# Mutations in a minibinder against phosphatidylethanolamine-binding protein

The target is a phosphatidylethanolamine-binding protein from Actinomycetes.

Target sequence: MPLLGKLLRRFRASEARSPLSRPEYSGGAAIEVTSPAFTDGAAIPQKHAGKGVGDNVSPALQWTGVPADAKQLVLIMDDLDVPMPKPLMHTIAVLEPDLGGLAEGELKPGTAGVRLVKAFGDTYVGPRPIPGHGPHHYRFSVFALDHRIGDDVADHNALLSAMTGHVVARGALTGTYER

Starting binder sequence: YNPAEEREDQKLDDAMSDAQVEKVEIGLAQKMREALEDFDFSKVSFDEFEQMMYDVDRDHMNEAAAEFEAQ

The predicted pose of the binder on its target:
């Protein structure tokens, strides 16, 4: 077992330090997110792990509870346990509000109704936790917004600014991965 | 001839106490926090991110080993 992961085992990001935990992003209603690949809290199959670990194929996702008047959806995948102060945003996608899910591998450029915004990645970046650090929790969050996100929103900072005060519902599915 | 040369190798302290390990862990976590507090993840690759963590680890562990041996 690599020494670095073991030494850092208790040092993990704090979800409370995430921008996404601020009241501006809480919304008023709940979205339920599910996957046929894993249940909430369960291990994510290796196929969905990042380059060098798995095949970097996004899992299939489904969700319900999007308000009928939502103008936009945003999907954010982050690592809640990376050994740094804040969770690491792997992937951000702006989605058409009538999407009820994504098939396996669809969290990528070119998928209809899906626009990637630069985060740590500019496409799906799967789990690639430090060996020996213990399980990392990877959260797939879906946010419903009361307005559209413009094409000029190019990175995670611009996205967060555009979401401020506009979230009307949210929910997440969390899986684990360990090396 | 004397097997004391093999005993000199055996004089190397081969285990830190739990308190010494905890000090190393706390120090490493603090250095990681400092290195990553203002890190712009949109401007680096995953490989660069991992390499930075291993560089921080290597430097910290070299300092910790030197400090331990100086006791």
């Amino acid at each position: 077992m690599p020494l670095l992961g073991k030494l850092l085992r208790r040092f993990r990001a704090s979800e409370a330090r995430s921008p996404l935990s601020r009241p501006e992003y809480s919304g008023g209603a709940a979205i339920e997110v599910t996957s046929p690949a894993f249940t909430d809290g369960a291990a994510i199959p290796q196929k969905h792990a990042g380059k060098g670990v798995g095949d970097n194929v996004s899992p299939a996702l489904q969700w319900t509870g999007v308000p009928a008047d939502a103008k936009q959806l945003v999907l954010i995948m982050d690592d809640l346990d990376v050994p740094m102060p804040k969770p690491l945003m792997h992937t951000i996608a702006v989605l058409e509000p009538d999407l009820g899910g994504l098939a396996e591998g669809e969290l990528k450029p070119g998928t209809a109704g899906v626009r990637l915004v630069k985060a740590f990645g500019d496409t799906y970046v799967g789990p690639r936790p430090i060996p020996g650090h213990g399980p990392h929790h990877y959260r797939f969050s879906v946010f419903a917004l009361d307005h559209r996100i413009g094409d000029d929103v190019a990175d995670h900072n611009a996205l967060l600014s555009a979401m401020t005060g506009h979230v009307v519902a949210r929910g997440a599915l969390t899986g684990t991965y360990e090396r | 001839y004397n097997p004391a040369e093999e005993r000199e190798d055996q004089k190397l302290d081969d285990a830190m106490s739990d308190a010494q390990v905890e000090k190393v862990e706390i120090g490493l976590a603090q250095k990681m926090r400092e290195a990553l507090e203002d890190f712009d993840f949109s401007k680096v690759s995953f490989d660069e991110f991992e390499q930075m963590m291993y560089d921080v680890d290597r430097d910290h562990m070299n300092e910790a080993a030197a400090e331990f041996e100086a006791q």

All structures and effects on binding described here are computed predictions, and none has been measured.

## Trial 1: V44E

V44E sharply lowers the binder's predicted affinity. In the starting design, which serves as the reference, V44 lies in a binder loop and just grazes target F120. The variant cannot be placed on the target with confidence, so its contacts are unknown. A carboxylate is plausibly a poor neighbour for the aromatic ring, which offers little to replace lost water.

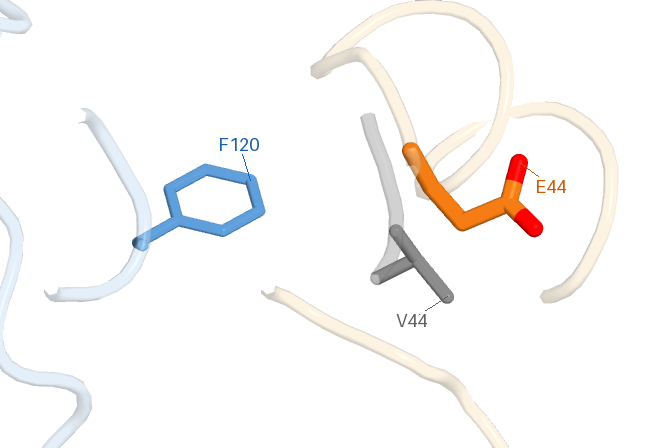
V44E beside target F120, with the old side chain in gray, the new one in orange and the target in blue. In every panel, a dashed line is a polar contact in that particular model; only those that persist from model to model count as bonds in the text.

## Trial 2: E50Y

In the modelled complex, the E50Y variant binds far less favorably than the reference. E50, in binder helix 3, forms a salt bridge with target R128. Neutral tyrosine cannot preserve that charge pairing, which may explain why no reliable binding arrangement emerges.

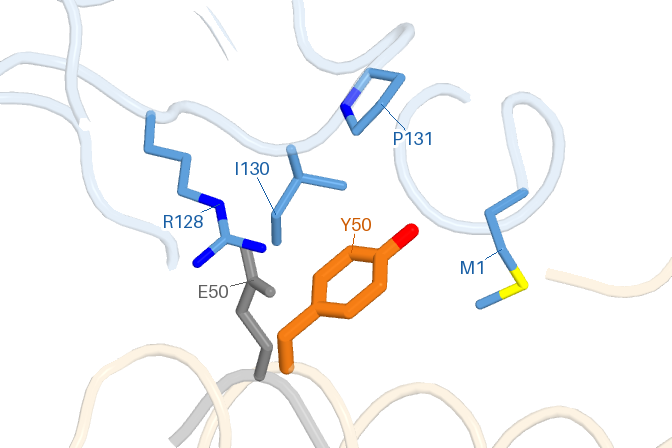
E50Y with target M1, R128, I130 and P131.

## Trial 3: D47R

Modelling suggests that, upon D47R, the binder loses much of its affinity. D47, about a turn from E50 on helix 3, also pairs with target R128. The variant's placement is uncertain, but reversing the charge would be expected to turn that attraction into repulsion.

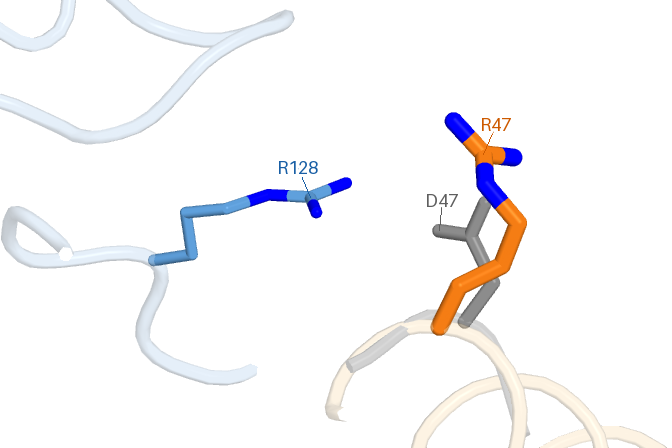
D47R with target R128.

## Trial 4: S45V

Introduced into this binder, S45V is a large setback for predicted binding. S45 sits in the loop just before helix 3 and makes only glancing contact with target F120, while the variant has no dependable bound structure. Serine in such a position often caps a helix through its hydroxyl, so valine may harm the binder's own fold.

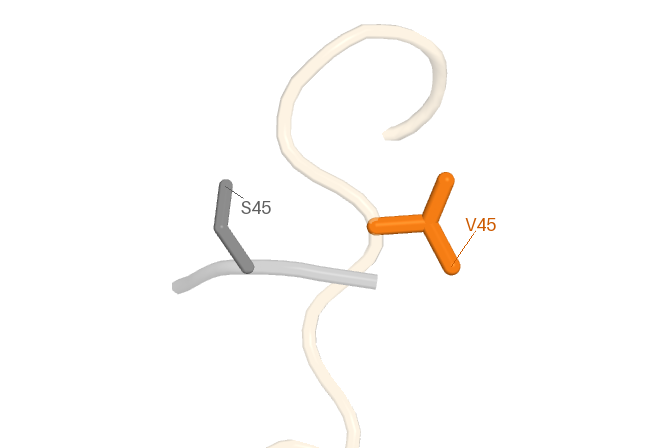
S45V, with the variant laid onto the earlier design's pose.

## Trial 5: M32F

M32F gives a computed affinity that is severely compromised. M32, in binder helix 2, rests against target L8 and F11. With phenylalanine, the complex is no longer confidently predicted. Both residues are hydrophobic, so shape is the likelier cause: flexible methionine may fit where a rigid ring cannot.

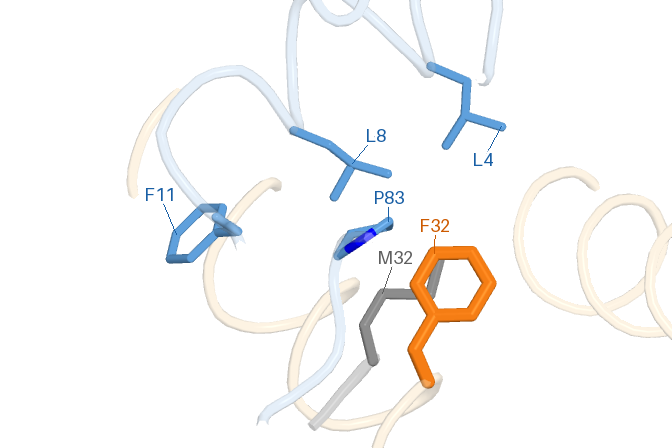
M32F with target L4, L8, F11 and P83.

## Trial 6: M61Y

M61Y is predicted to strongly disfavor complex formation. M61, in binder helix 3, lies against target L7, and the variant takes up no well-defined position. A bulky ring with a polar tip may match this leucine less well than a pliable nonpolar chain does.

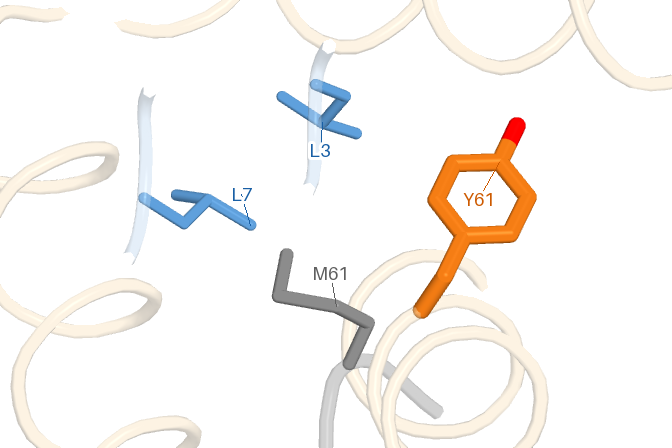
M61Y with target L3 and L7.

## Trial 7: S45L

The effect of S45L is a steep fall in predicted affinity. The loop serine only brushes target F120, and the variant's contacts cannot be assigned reliably. Since valine and leucine fare alike despite their different shapes, the loss of a small polar residue is a reasonable common explanation. The starting design remains the reference.

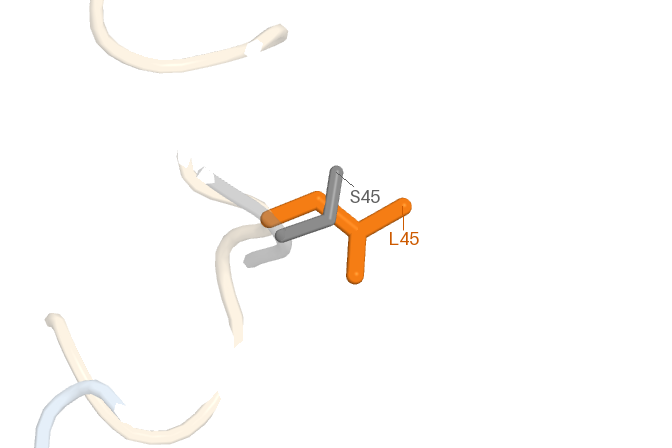
Close-up of S45L in the binder.

## Trial 8: L36F

In the modelled complex, the L36F variant binds far more favorably than the reference. Both residues contact target M84 from helix 2, and aromatic rings generally pair well with methionine. Nearby, binder E37 gains a salt bridge with target R17 and a contact with target P85. Binder R33 no longer sits near the like charge of target R17, although binder S42 loses touch with target K118.

The benefit may therefore owe as much to better charge pairing nearby as to the ring itself. L36F is carried forward in the new reference.

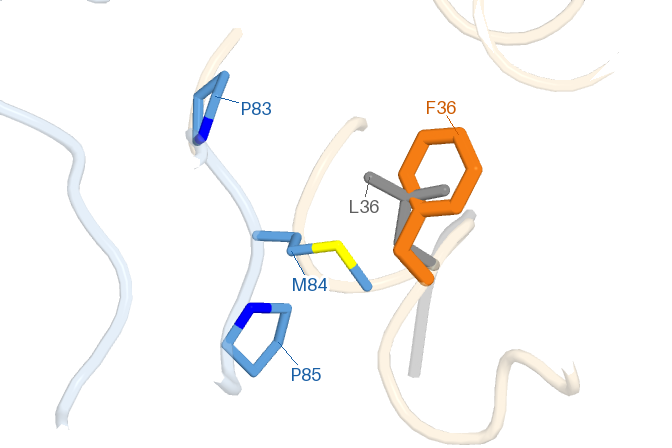
L36F with target P83, M84 and P85.

## Trial 9: Y1M

Modelling suggests that, upon Y1M, the binder retains about the same affinity. Neither residue makes a lasting contact with the target from the binder's N-terminal loop, which is consistent with a neutral result. The mutation is not kept.

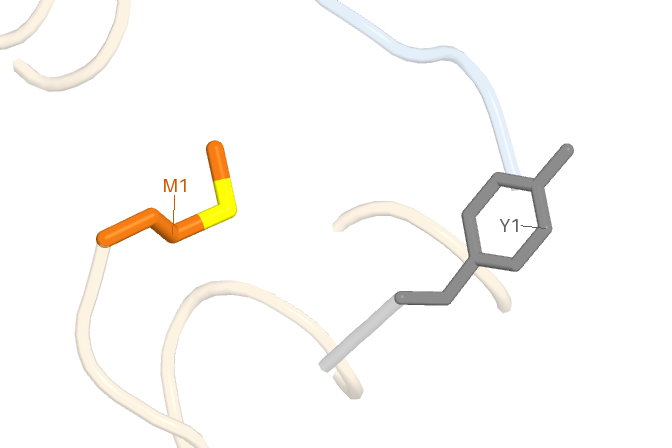
Y1M, with the old binder laid onto the new pose.

## Trial 10: V44E on the L36F background

Introduced into the binder carrying F36, V44E is a setback for predicted binding. Glutamate, like valine, only skims target F120 from the loop. Elsewhere, binder E37 loses its contact with target P85, and binder F46 loses one with target H90. The penalty is smaller than in the starting design, but both results suggest that a negative charge here unsettles the interface. V44 stays.

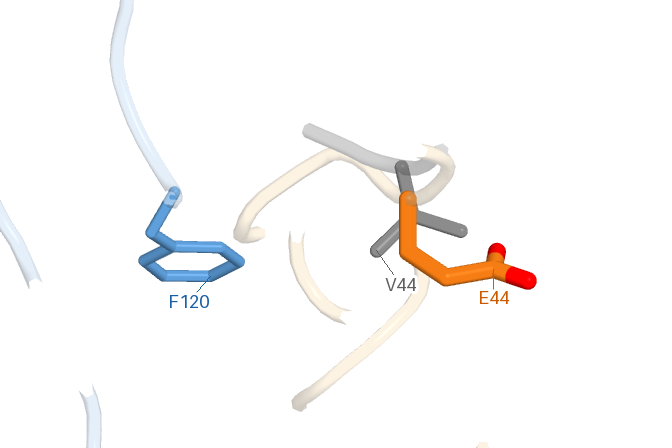
V44E with target F120.

## Trial 11: A29L

A29L gives a computed affinity that is greatly reduced. Leucine keeps the contact that alanine makes from helix 2 with target F11, but binder M32, a turn away, loses both target L8 and F11. The larger side chain seems to hold its neighbour off the target, so that added bulk yields poorer packing. The reference is unchanged.

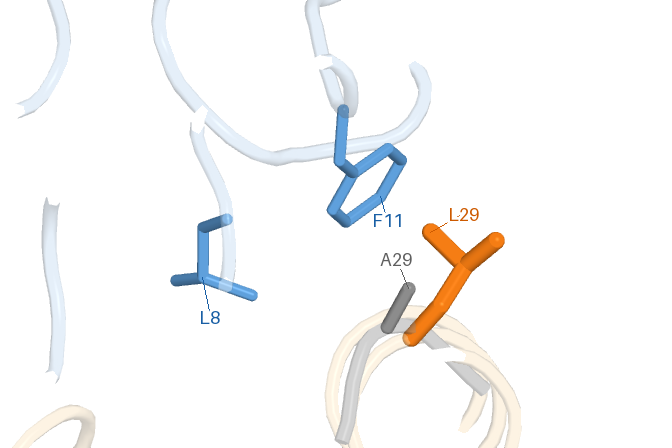
A29L with target L8 and F11.

## Trial 12: F41P

F41P is predicted to favor complex formation. In the reference, binder loop residue F41 reaches target L88, M89, A119, F120 and H156, of which proline keeps only F120 and H156. In exchange, binder F39 meets target L88, binder D40 forms a hydrogen bond with target H156, and binder D9 touches target M1.

Proline restricts the backbone and may hold the loop in a shape that lets its neighbours engage. F41P joins L36F in the reference.

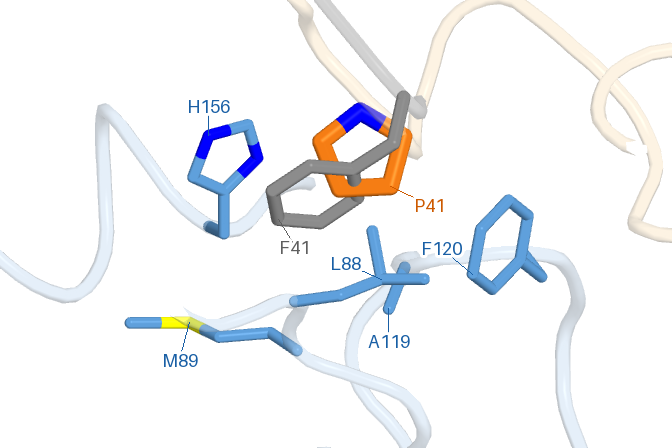
F41P with target L88, M89, A119, F120 and H156.

## Trial 13: D57Y

D57Y raises the binder's predicted affinity. Position 57, in helix 3, lies against target L4 before and after the mutation, and an aromatic ring probably suits that leucine better than a charged carboxylate does. Binder D13 also gains a contact with target L3 and a salt bridge with target K6, while binder D9 and D13 leave target M1. The reference becomes L36F/F41P/D57Y.

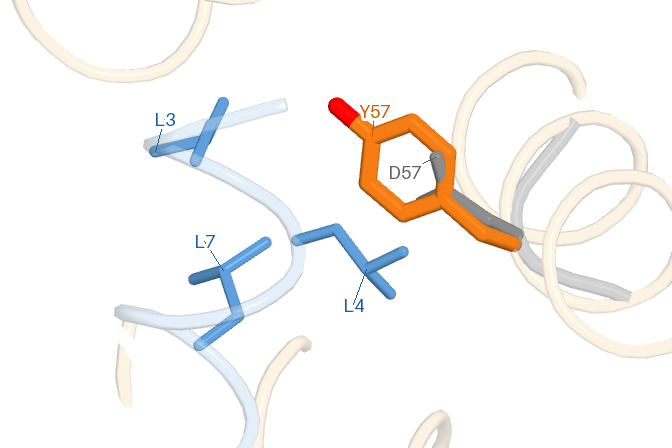
D57Y with target L3, L4 and L7.

## Trial 14: F36L

In the modelled complex, the F36L variant binds about as favorably as the reference. The restored leucine in helix 2 still meets target M84. Binder F49 gains target V82, while binder V44 loses target F120. The large earlier advantage of phenylalanine thus appears to depend on context: with P41 and Y57 present, either residue serves. F36 is retained.

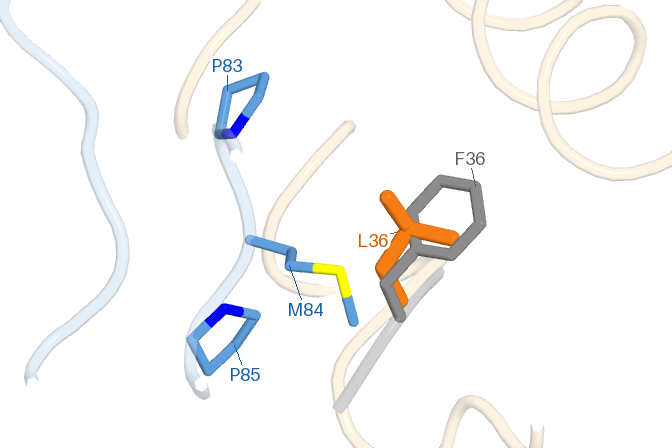
F36L with target P83, M84 and P85.

## Trial 15: F49Y

Modelling suggests that affinity is essentially preserved upon F49Y. From helix 3, either ring sits against target M84, L88 and F120, so the added hydroxyl appears to be accommodated without benefit. Binder P41 picks up target L88 as binder F39 gives up target M84. The reference keeps F49.

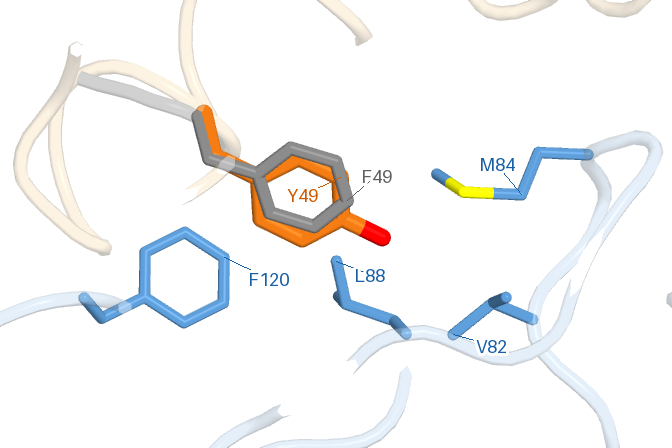
F49Y with target V82, M84, L88 and F120.

## Trial 16: A29I

Introduced into this binder, A29I is a roughly neutral change for predicted binding. Isoleucine keeps the helix 2 contact with target F11 and adds target R10, perhaps offset by binder R33 losing target P85 and binder M61 losing target L7.

Unlike leucine, it leaves the contacts of binder M32 intact, so size alone cannot explain the A29L result. Either side-chain branching or the different background could account for the contrast. A29I is not adopted.

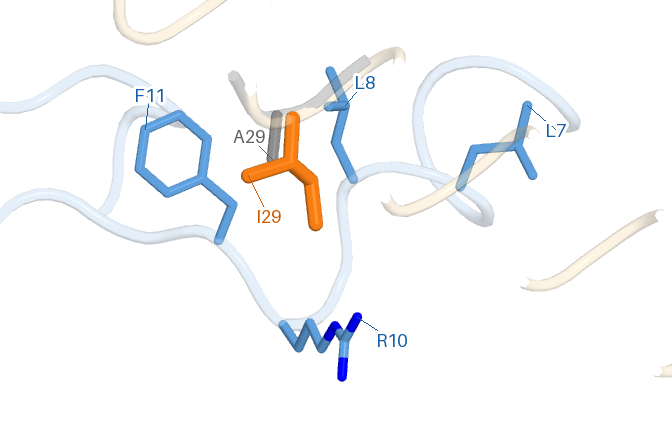
A29I with target L7, L8, R10 and F11.

## The L36F/F41P/D57Y design

The best design overall carries L36F/F41P/D57Y. Its predicted binding is far better than that of the starting design, and its interface is modelled with confidence.

Final binder sequence: YNPAEEREDQKLDDAMSDAQVEKVEIGLAQKMREAFEDFDPSKVSFDEFEQMMYDVYRDHMNEAAAEFEAQ

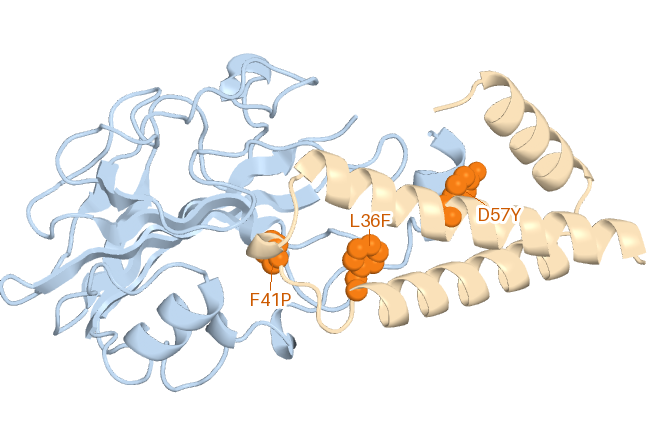
The whole final complex, with the target in pale blue, the binder in pale orange and the side chains that differ from the start as orange spheres.

## What the target wants from a binder

Along the target's N-terminal L4, L7, L8 and F11, the predictions favor closely fitted, largely nonpolar side chains, supplied by binder L28, A29, M32, Y57 and M61. Tyrosine is preferred to aspartate at 57, whereas methionine is preferred to the aromatic residues tried at 32 and 61. Position 29 accepts alanine or, in the final background, isoleucine.

Around target M84, L88 and F120, the predictions favor hydrophobic packing from binder F36, F39, F46 and F49, with leucine at 36 or tyrosine at 49 tolerated in the final design. The binder loop does best with proline at 41, valine at 44 and serine at 45.

Polar pairs complete the modelled interface: binder D47 and E50 with target R128, binder E37 with target R17, binder D13 with target K6, and binder D40 with target H156. Of these binder positions, only 47 and 50 are tested directly, and both appear to need an acid. The predictions argue against replacing those acids, placing glutamate at 44, making 45 hydrophobic, or adding bulk that disturbs the packing of binder M32.